# Nanobody design against a DUF4936 domain-containing protein from Orrella marina

Target sequence: MGTGRTCKGACRVFLFVYYKFIAQAYPSIATQLAELETTVHERFPEVSIRLLRRPEADSSGQQTWMEMYEIQGRDLPGLQSLLSELVDRLGLPPKRAIEVFIAPGE

Starting nanobody: QVQLVESGGGLVRPGGSLRLSCAASGSDFPFPLMGWYRQAPGKQRELVARIFLDGTINYADSVKGRFTISRDNAKNAVYLQMNSLKPEDTAVYYCNALLRVGTSKLYWGQGTQVTVSS

Predicted structure:
């Protein structure tokens, strides 16, 4: 409970996770992300998830995908812990950029 | 609005068979993942079987060889053929489905009772 008053209960947090990979190294990534999404929804029923990707691989052949999560602030540590576990268990790309945002008025 | 409706539950003797059906309405897009879960009294809900859009299937160890999951993508339906039923299979069975239109969402049905008893 040590969170600031502006984020208690009603604070909405936006978590952005993105990573690059060569498609041939991760042929089942869409299936494994479906398992991840289902697991996250089961644990955090109010989470919002959106998956995005760049339209084209870069010049070195790397794809870029983004997972966008919207969740209540009190659940963020649990979500990040679960995501770390799922990345390891499912063999998803391990090098990730992670960015956390809240609305400017929070 | 996506709705999932289960059917096919009932009372059956040990060794018997049942076929569960789950029809999804309210989406023009296929579901990346559909599955069956069950919850017995006093127990946590557990995965029974799931089937991905690419045809990948996972079964719980306790049902492997006895249950078969399948899907009909044209009807947005998922099925569970349950053979060689045992009293420990008694539970409420729920279907679920993951959809990715805009945000990703997991939908659940209301459940259908399966009772295996002499």
């Amino acid at each position: 409970m040590g969170t600031g008053r502006t984020c208690k209960g009603a604070c909405r947090v936006f978590l952005f996770v993105y990573y690059k990979f060569i498609a041939q190294a991760y042929p089942s990534i869409a299936t494994q992300l479906a398992e991840l999404e289902t697991t996250v929804h089961e644990r955090f029923p109010e989470v919002s998830i959106r998956l995005l990707r760049r339209p084209e691989a870069d010049s070195s052949g790397q794809q870029t995908w983004m997972e966008m999560y919207e969740i209540q602030g009190r659940d963020l540590p649990g979500l990040q812990s679960l995501l770390s576990e799922l990345v390891d268990r499912l063999g998803l790309p391990p090098k990730r950029a992670i960015e956390v945002f809240i609305a400017p008025g929070e | 609005q996506v709705q999932l409706v289960e059917s096919g539950g009932g009372l059956v003797r040990p060794g018997g068979s049942l076929r569960l059906s789950c029809a999804a309405s309210g989406s023009d897009f296929p579901f990346p993942l559909m599955g069956w879960y069950r919850q017995a009294p006093g127990k946590q809900r557990e995965l029974v079987a799931r089937i991905f859009l690419d045809g990948t299937i996972n079964y719980a160890d306790s049902v492997k060889g006895r249950f078969t999951i399948s899907r009909d993508n044209a009807k947005n339906a998922v099925y569970l053929q349950m053979n060689s039923l045992k009293p420990e299979d008694t539970a409420v069975y729920y279907c679920n489905a993951l959809l990715r239109v805009g945000t990703s969402k997991l939908y659940w049905g209301q459940g259908t009772q399966v009772t295996v008893s002499s």

All structures and effects on binding described here were computed with a model, not measured.

## CDR3 and its CDR2 neighbours

The first variant changed binder R to T at position 100 and L to V at position 106, both in CDR3. R100 had formed a salt bridge with target E37, hydrogen-bonded to the A30 backbone and touched L51, while L106 lay against target T38 and H41. Predicted binding was far weaker. The model could not place the variant reliably, perhaps because the shorter side chains no longer reached their partners.

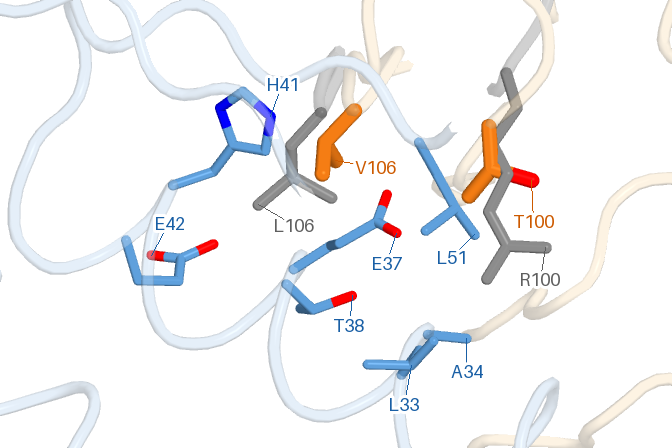
Binder R to T at position 100 and L to V at position 106, with old side chains gray, new ones orange and target residues, including E37 and H41, blue. Only one of the repeated predictions is pictured each time, with dashes for its possible hydrogen bonds; the description keeps to bonds found in a majority of the models.

With the starting design still the template, T became D at position 103 and L became Y at position 106. T103 had only grazed target strand residues S48, I49 and R50, whereas L106 rested on the target helix. This variant came out far behind in the prediction. No dependable complex emerged to show whether charge or bulk was responsible.

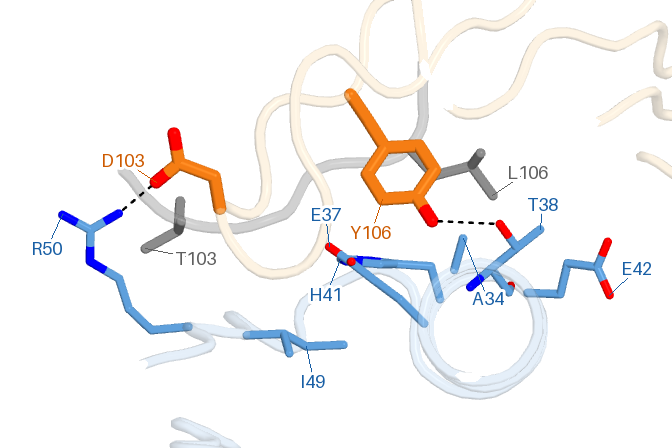
Binder T to D at position 103 and L to Y at position 106, near target T38, H41 and R50.

Next came N to K at position 58, in CDR2, with T to P at position 103. N58 had lacked a steady partner, and T103 had skimmed the target strand. Predicted binding was stronger, and this variant became the template. K58 formed a salt bridge with target E35, P103 packed against target R50, and the binder's own R50 gained a bridge to target E42. Charge pairing or a stiffer loop could have helped.

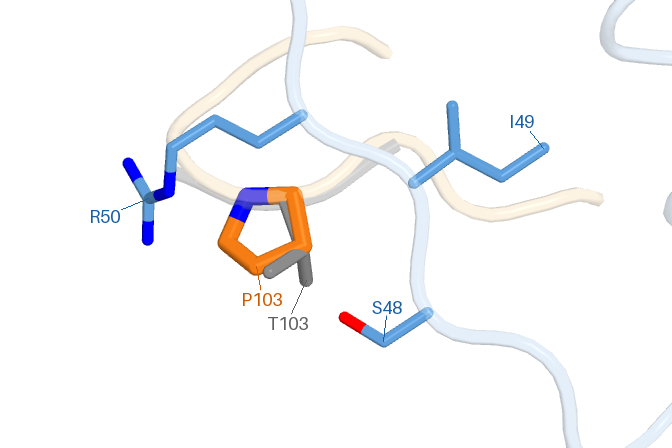
Binder T to P at position 103, beside target S48, I49 and R50.

Another variant combined R to F at position 100 with S to D at position 104. R100 had engaged target A30, E37 and L51. S104 had hydrogen-bonded to target E37 and H41 and paired backbone to backbone with I49. By the model, binding was much less likely. The geometry was uncertain, but removing a positive charge and adding a negative one near E37 was plausibly unfavorable.

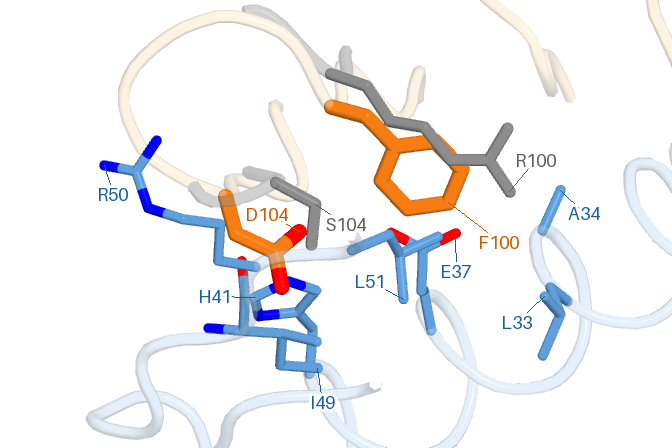
Binder R to F at position 100 and S to D at position 104, overlaid on the earlier pose near target E37, H41 and I49.

Binder F to H at position 52 was paired with S to G at position 104. F52, in CDR2, had covered target T31, A34 and E35, while S104 linked the target's helix and strand. The pair greatly underperformed in silico. No convincing placement was found; histidine offers a more polar ring and glycine no hydroxyl, and either might have mattered.

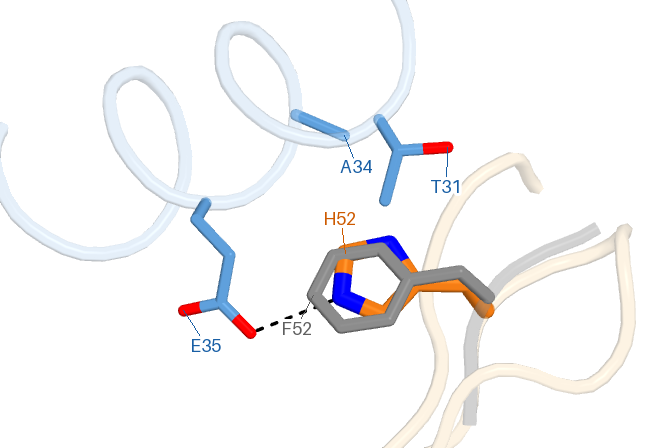
Binder F to H at position 52, facing target T31, A34 and E35.

The same phenylalanine was replaced again, F to K at position 52, alongside P to Q at position 103, where proline had touched target R50. The result was expected to be a much weaker binder. K52 bridged to target E35, but binder K58 lost its own bridge there. Q103 still touched target R50 and hydrogen-bonded to S48. Aromatic packing had apparently been traded for a salt bridge that merely replaced another.

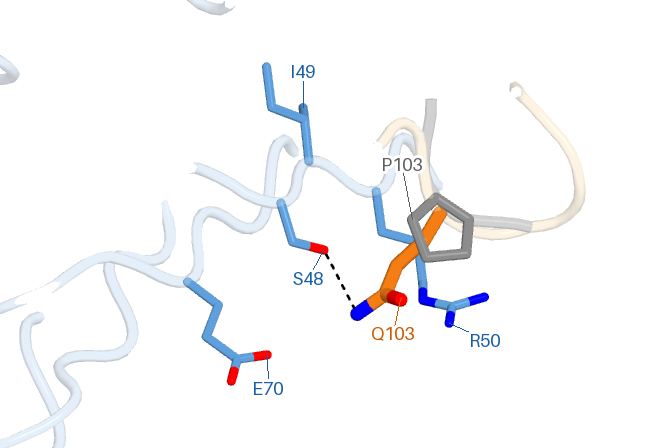
Binder P to Q at position 103, with target S48, I49, R50 and E70.

## Along the target helix

Binder L to F at position 33, in CDR1, accompanied L to T at position 106. The first leucine had contacted target A34 and T38, the second T38 and H41. The variant fell far behind in the prediction. F33 retained A34 and T106 hydrogen-bonded to H41, but neither packed against T38, a likely cost. Target E42 also exchanged binder Y37 and R50 for binder R45.

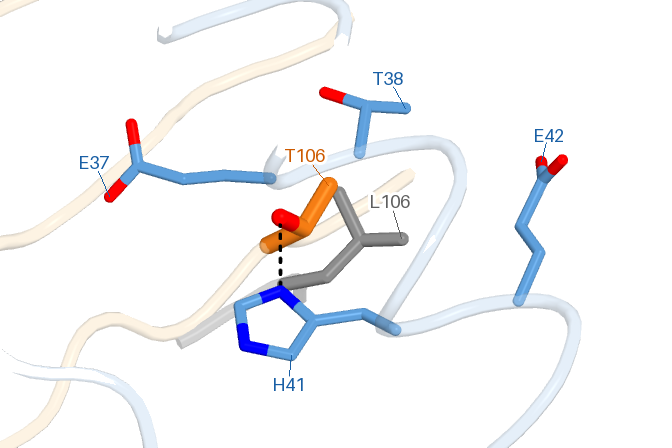
Binder L to T at position 106, near target T38, H41 and E42.

In CDR2, D became S at position 54 and K reverted to N at position 58. D54 had hydrogen-bonded to target T31, and K58 had paired with target E35. Predicted binding weakened sharply. S54 hardly reached T31, N58 had no steady partner, and binder F52 lost contact with E35. Giving up both polar anchors probably loosened this loop's hold.

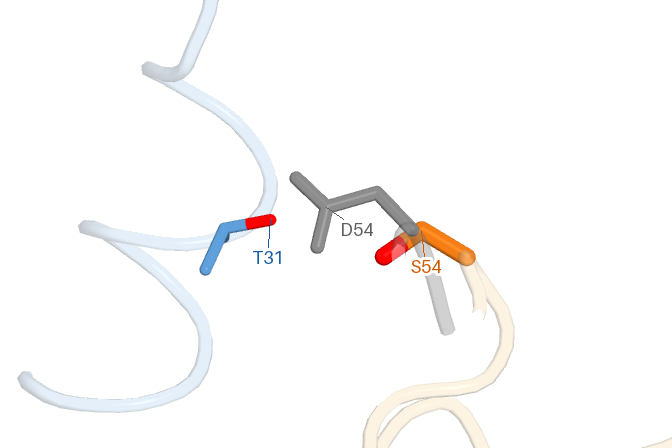
Binder D to S at position 54, beside target T31.

A single CDR2 mutation followed, R to Y at position 50. This binder arginine had formed salt bridges with target E35 and E42. The variant came out ahead in the prediction and became the template. Y50 packed against target E35 and T38, while framework R45 took over the bridge to E42, which binder L106 now also touched. The arginine's charge was probably dispensable because K58 and R45 could serve those glutamates.

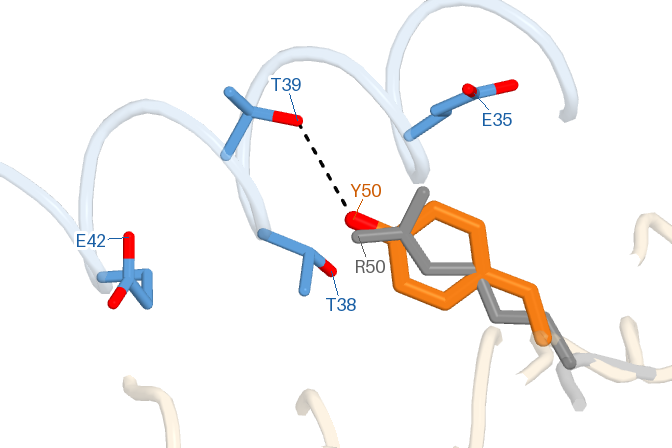
Binder R to Y at position 50, facing target E35, T38 and E42.

## CDR3 around target E37 and H41

On this template, R became N at position 100 and L became T at position 106. R100 had reached target A30, A34 and E37, and L106 had spanned target T38, H41 and E42. The model made binding far less likely. N100 hydrogen-bonded to E37 without a salt bridge, and T106 touched only H41, suggesting that short polar residues covered too little of the helix.

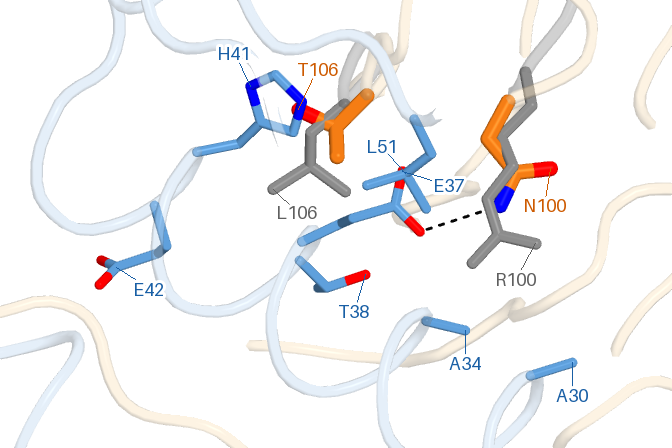
Binder R to N at position 100 and L to T at position 106, near target A30, E37 and H41.

Binder L to S at position 98 replaced a side chain that had leaned on target A34 and E37. Alone, it made predicted binding much weaker. The model settled on no clear arrangement, consistent with the leucine supplying important nonpolar packing at the centre of the site.

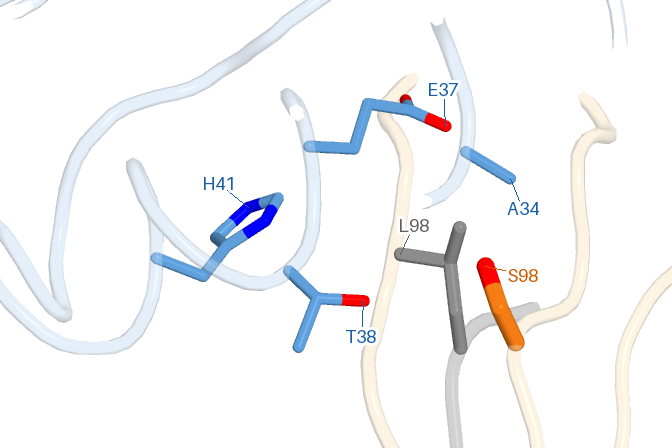
Binder L to S at position 98, with target A34, E37, T38 and H41.

The mutation L to G at position 106 removed the side chain lying across target T38, H41 and E42. This variant heavily underperformed in silico. Its contacts could not be assigned reliably, but the cost belonged to this position, presumably through lost packing or added backbone flexibility.

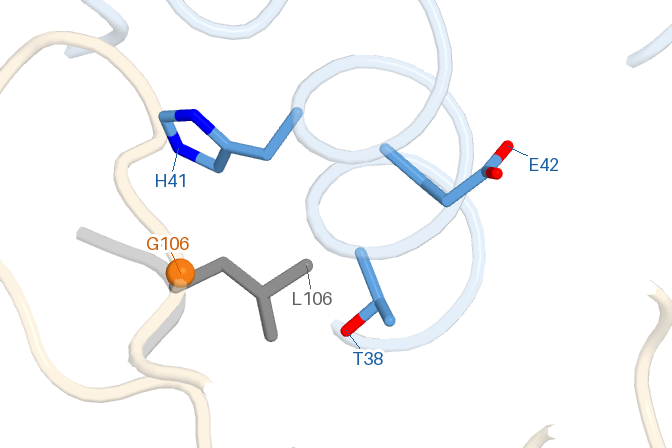
Binder L to G at position 106, overlaid on the earlier pose beside target T38, H41 and E42.

## Around target A34 and E35

Binder K to Y at position 58 replaced the lysine paired with target E35. A far weaker binder was predicted. Y58 touched target T31 instead, and binder R45 and L106 lost contact with target E42. The ring apparently could not substitute for a positive charge beside E35.

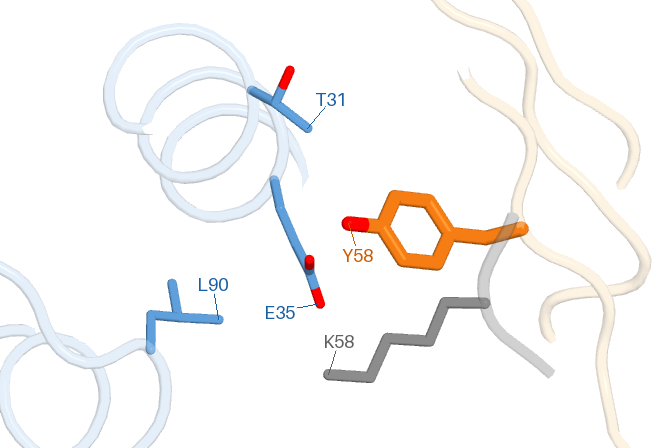
Binder K to Y at position 58, near target T31, E35 and L90.

Then came Y to E at position 50, where the binder's ring had rested on target E35 and T38. The variant landed far behind the template in the prediction. E50 sat close to E35, so repulsion between like charges was the likely cause.

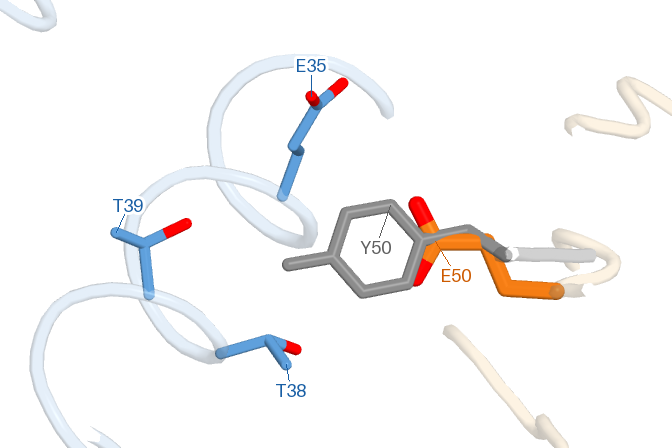
Binder Y to E at position 50, facing target E35, T38 and T39.

Binder L to M at position 33 was combined with P to Q at position 103. The leucine had touched target A34 and T38, and the proline target R50. Predicted binding was much weaker. With no trustworthy complex, contacts could not explain the loss or assign it to either mutation.

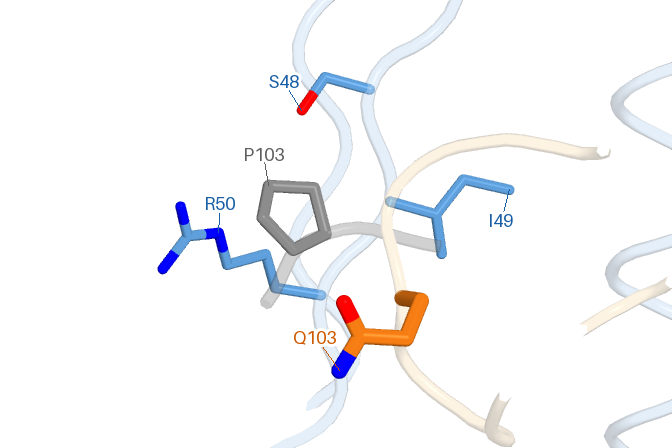
Binder P to Q at position 103, beside target S48, I49 and R50.

The next variant carried L to A at position 33 and Y to N at position 50. The leucine had packed against target A34 and T38, the tyrosine against E35 and T38. It outperformed the template in silico and replaced it. A33 and N50 only brushed the target, but binder D54 and T56 gained packing against target T31. Smaller side chains may have let CDR2 settle closer, although neither mutation was tested alone.

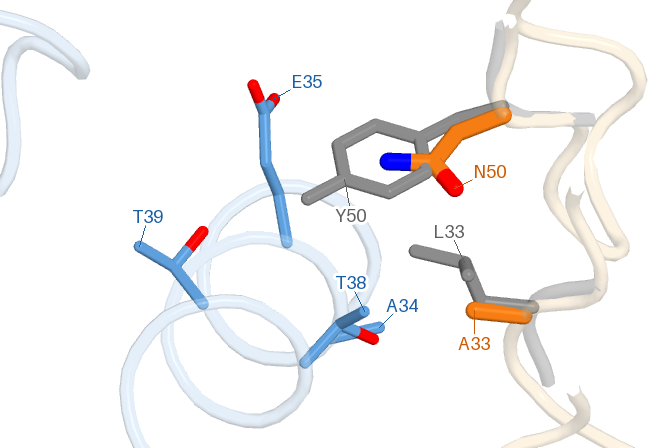
Binder L to A at position 33 and Y to N at position 50, near target A34, E35 and T38.

## The CDR3 leucines

Binder L to F at position 106 enlarged the residue contacting target T38, H41 and E42. The variant was expected to be a weaker binder. F106 kept those partners and binder L98 gained contact with T38, so the contacts did not explain the decline.

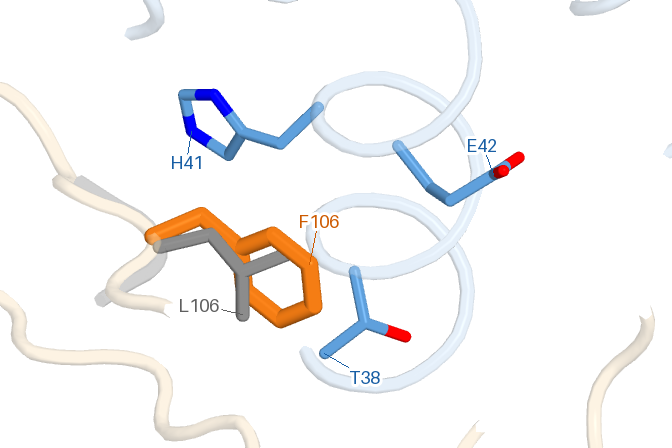
Binder L to F at position 106, against target T38, H41 and E42.

Both leucines were then mutated, L to A at position 98 and L to I at position 106. Together they had lined the target helix from A34 to E42. By the model, this variant was much less likely to bind. Its placement was unresolved; alanine may have left a gap, and isoleucine's different branching may have fitted poorly.

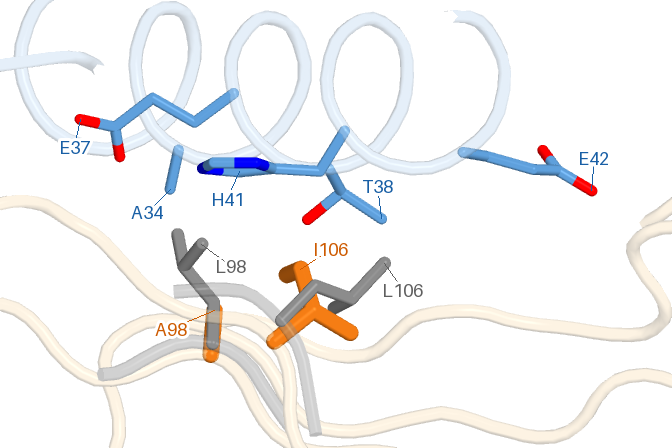
Binder L to A at position 98 and L to I at position 106, near target A34, E37, T38 and H41.

## What the predictions favored

The best design carried L to A at position 33, R to N at position 50 (by way of Y), N to K at position 58 and T to P at position 103. Its predicted binding was far stronger than the starting nanobody's, and its interface was modelled with confidence.

Final sequence: QVQLVESGGGLVRPGGSLRLSCAASGSDFPFPAMGWYRQAPGKQRELVANIFLDGTIKYADSVKGRFTISRDNAKNAVYLQMNSLKPEDTAVYYCNALLRVGPSKLYWGQGTQVTVSS

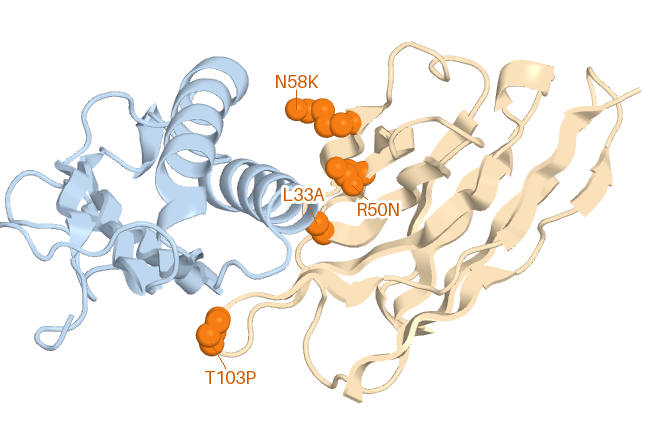
The final complex, with the target pale blue, the binder pale orange and side chains that differ from the start as orange spheres.

The predictions favored positive partners for the target helix's glutamates: binder K58 for E35, R100 for E37 and R45 for E42. Nonpolar packing came from binder F52, L98 and L106. Binder D54 hydrogen-bonded to target T31, while the small hydroxyl-bearing S104 tied helix to strand and P103 rested on target R50. Single mutations supported K58, L98 and L106; evidence for the others came from paired mutations or contacts alone.

Binder positions 33 and 50 did best together as smaller, uncharged residues. The model disfavored an acid at position 50, loss of the lysine at 58, shrinking either CDR3 leucine, and an aromatic ring at 106.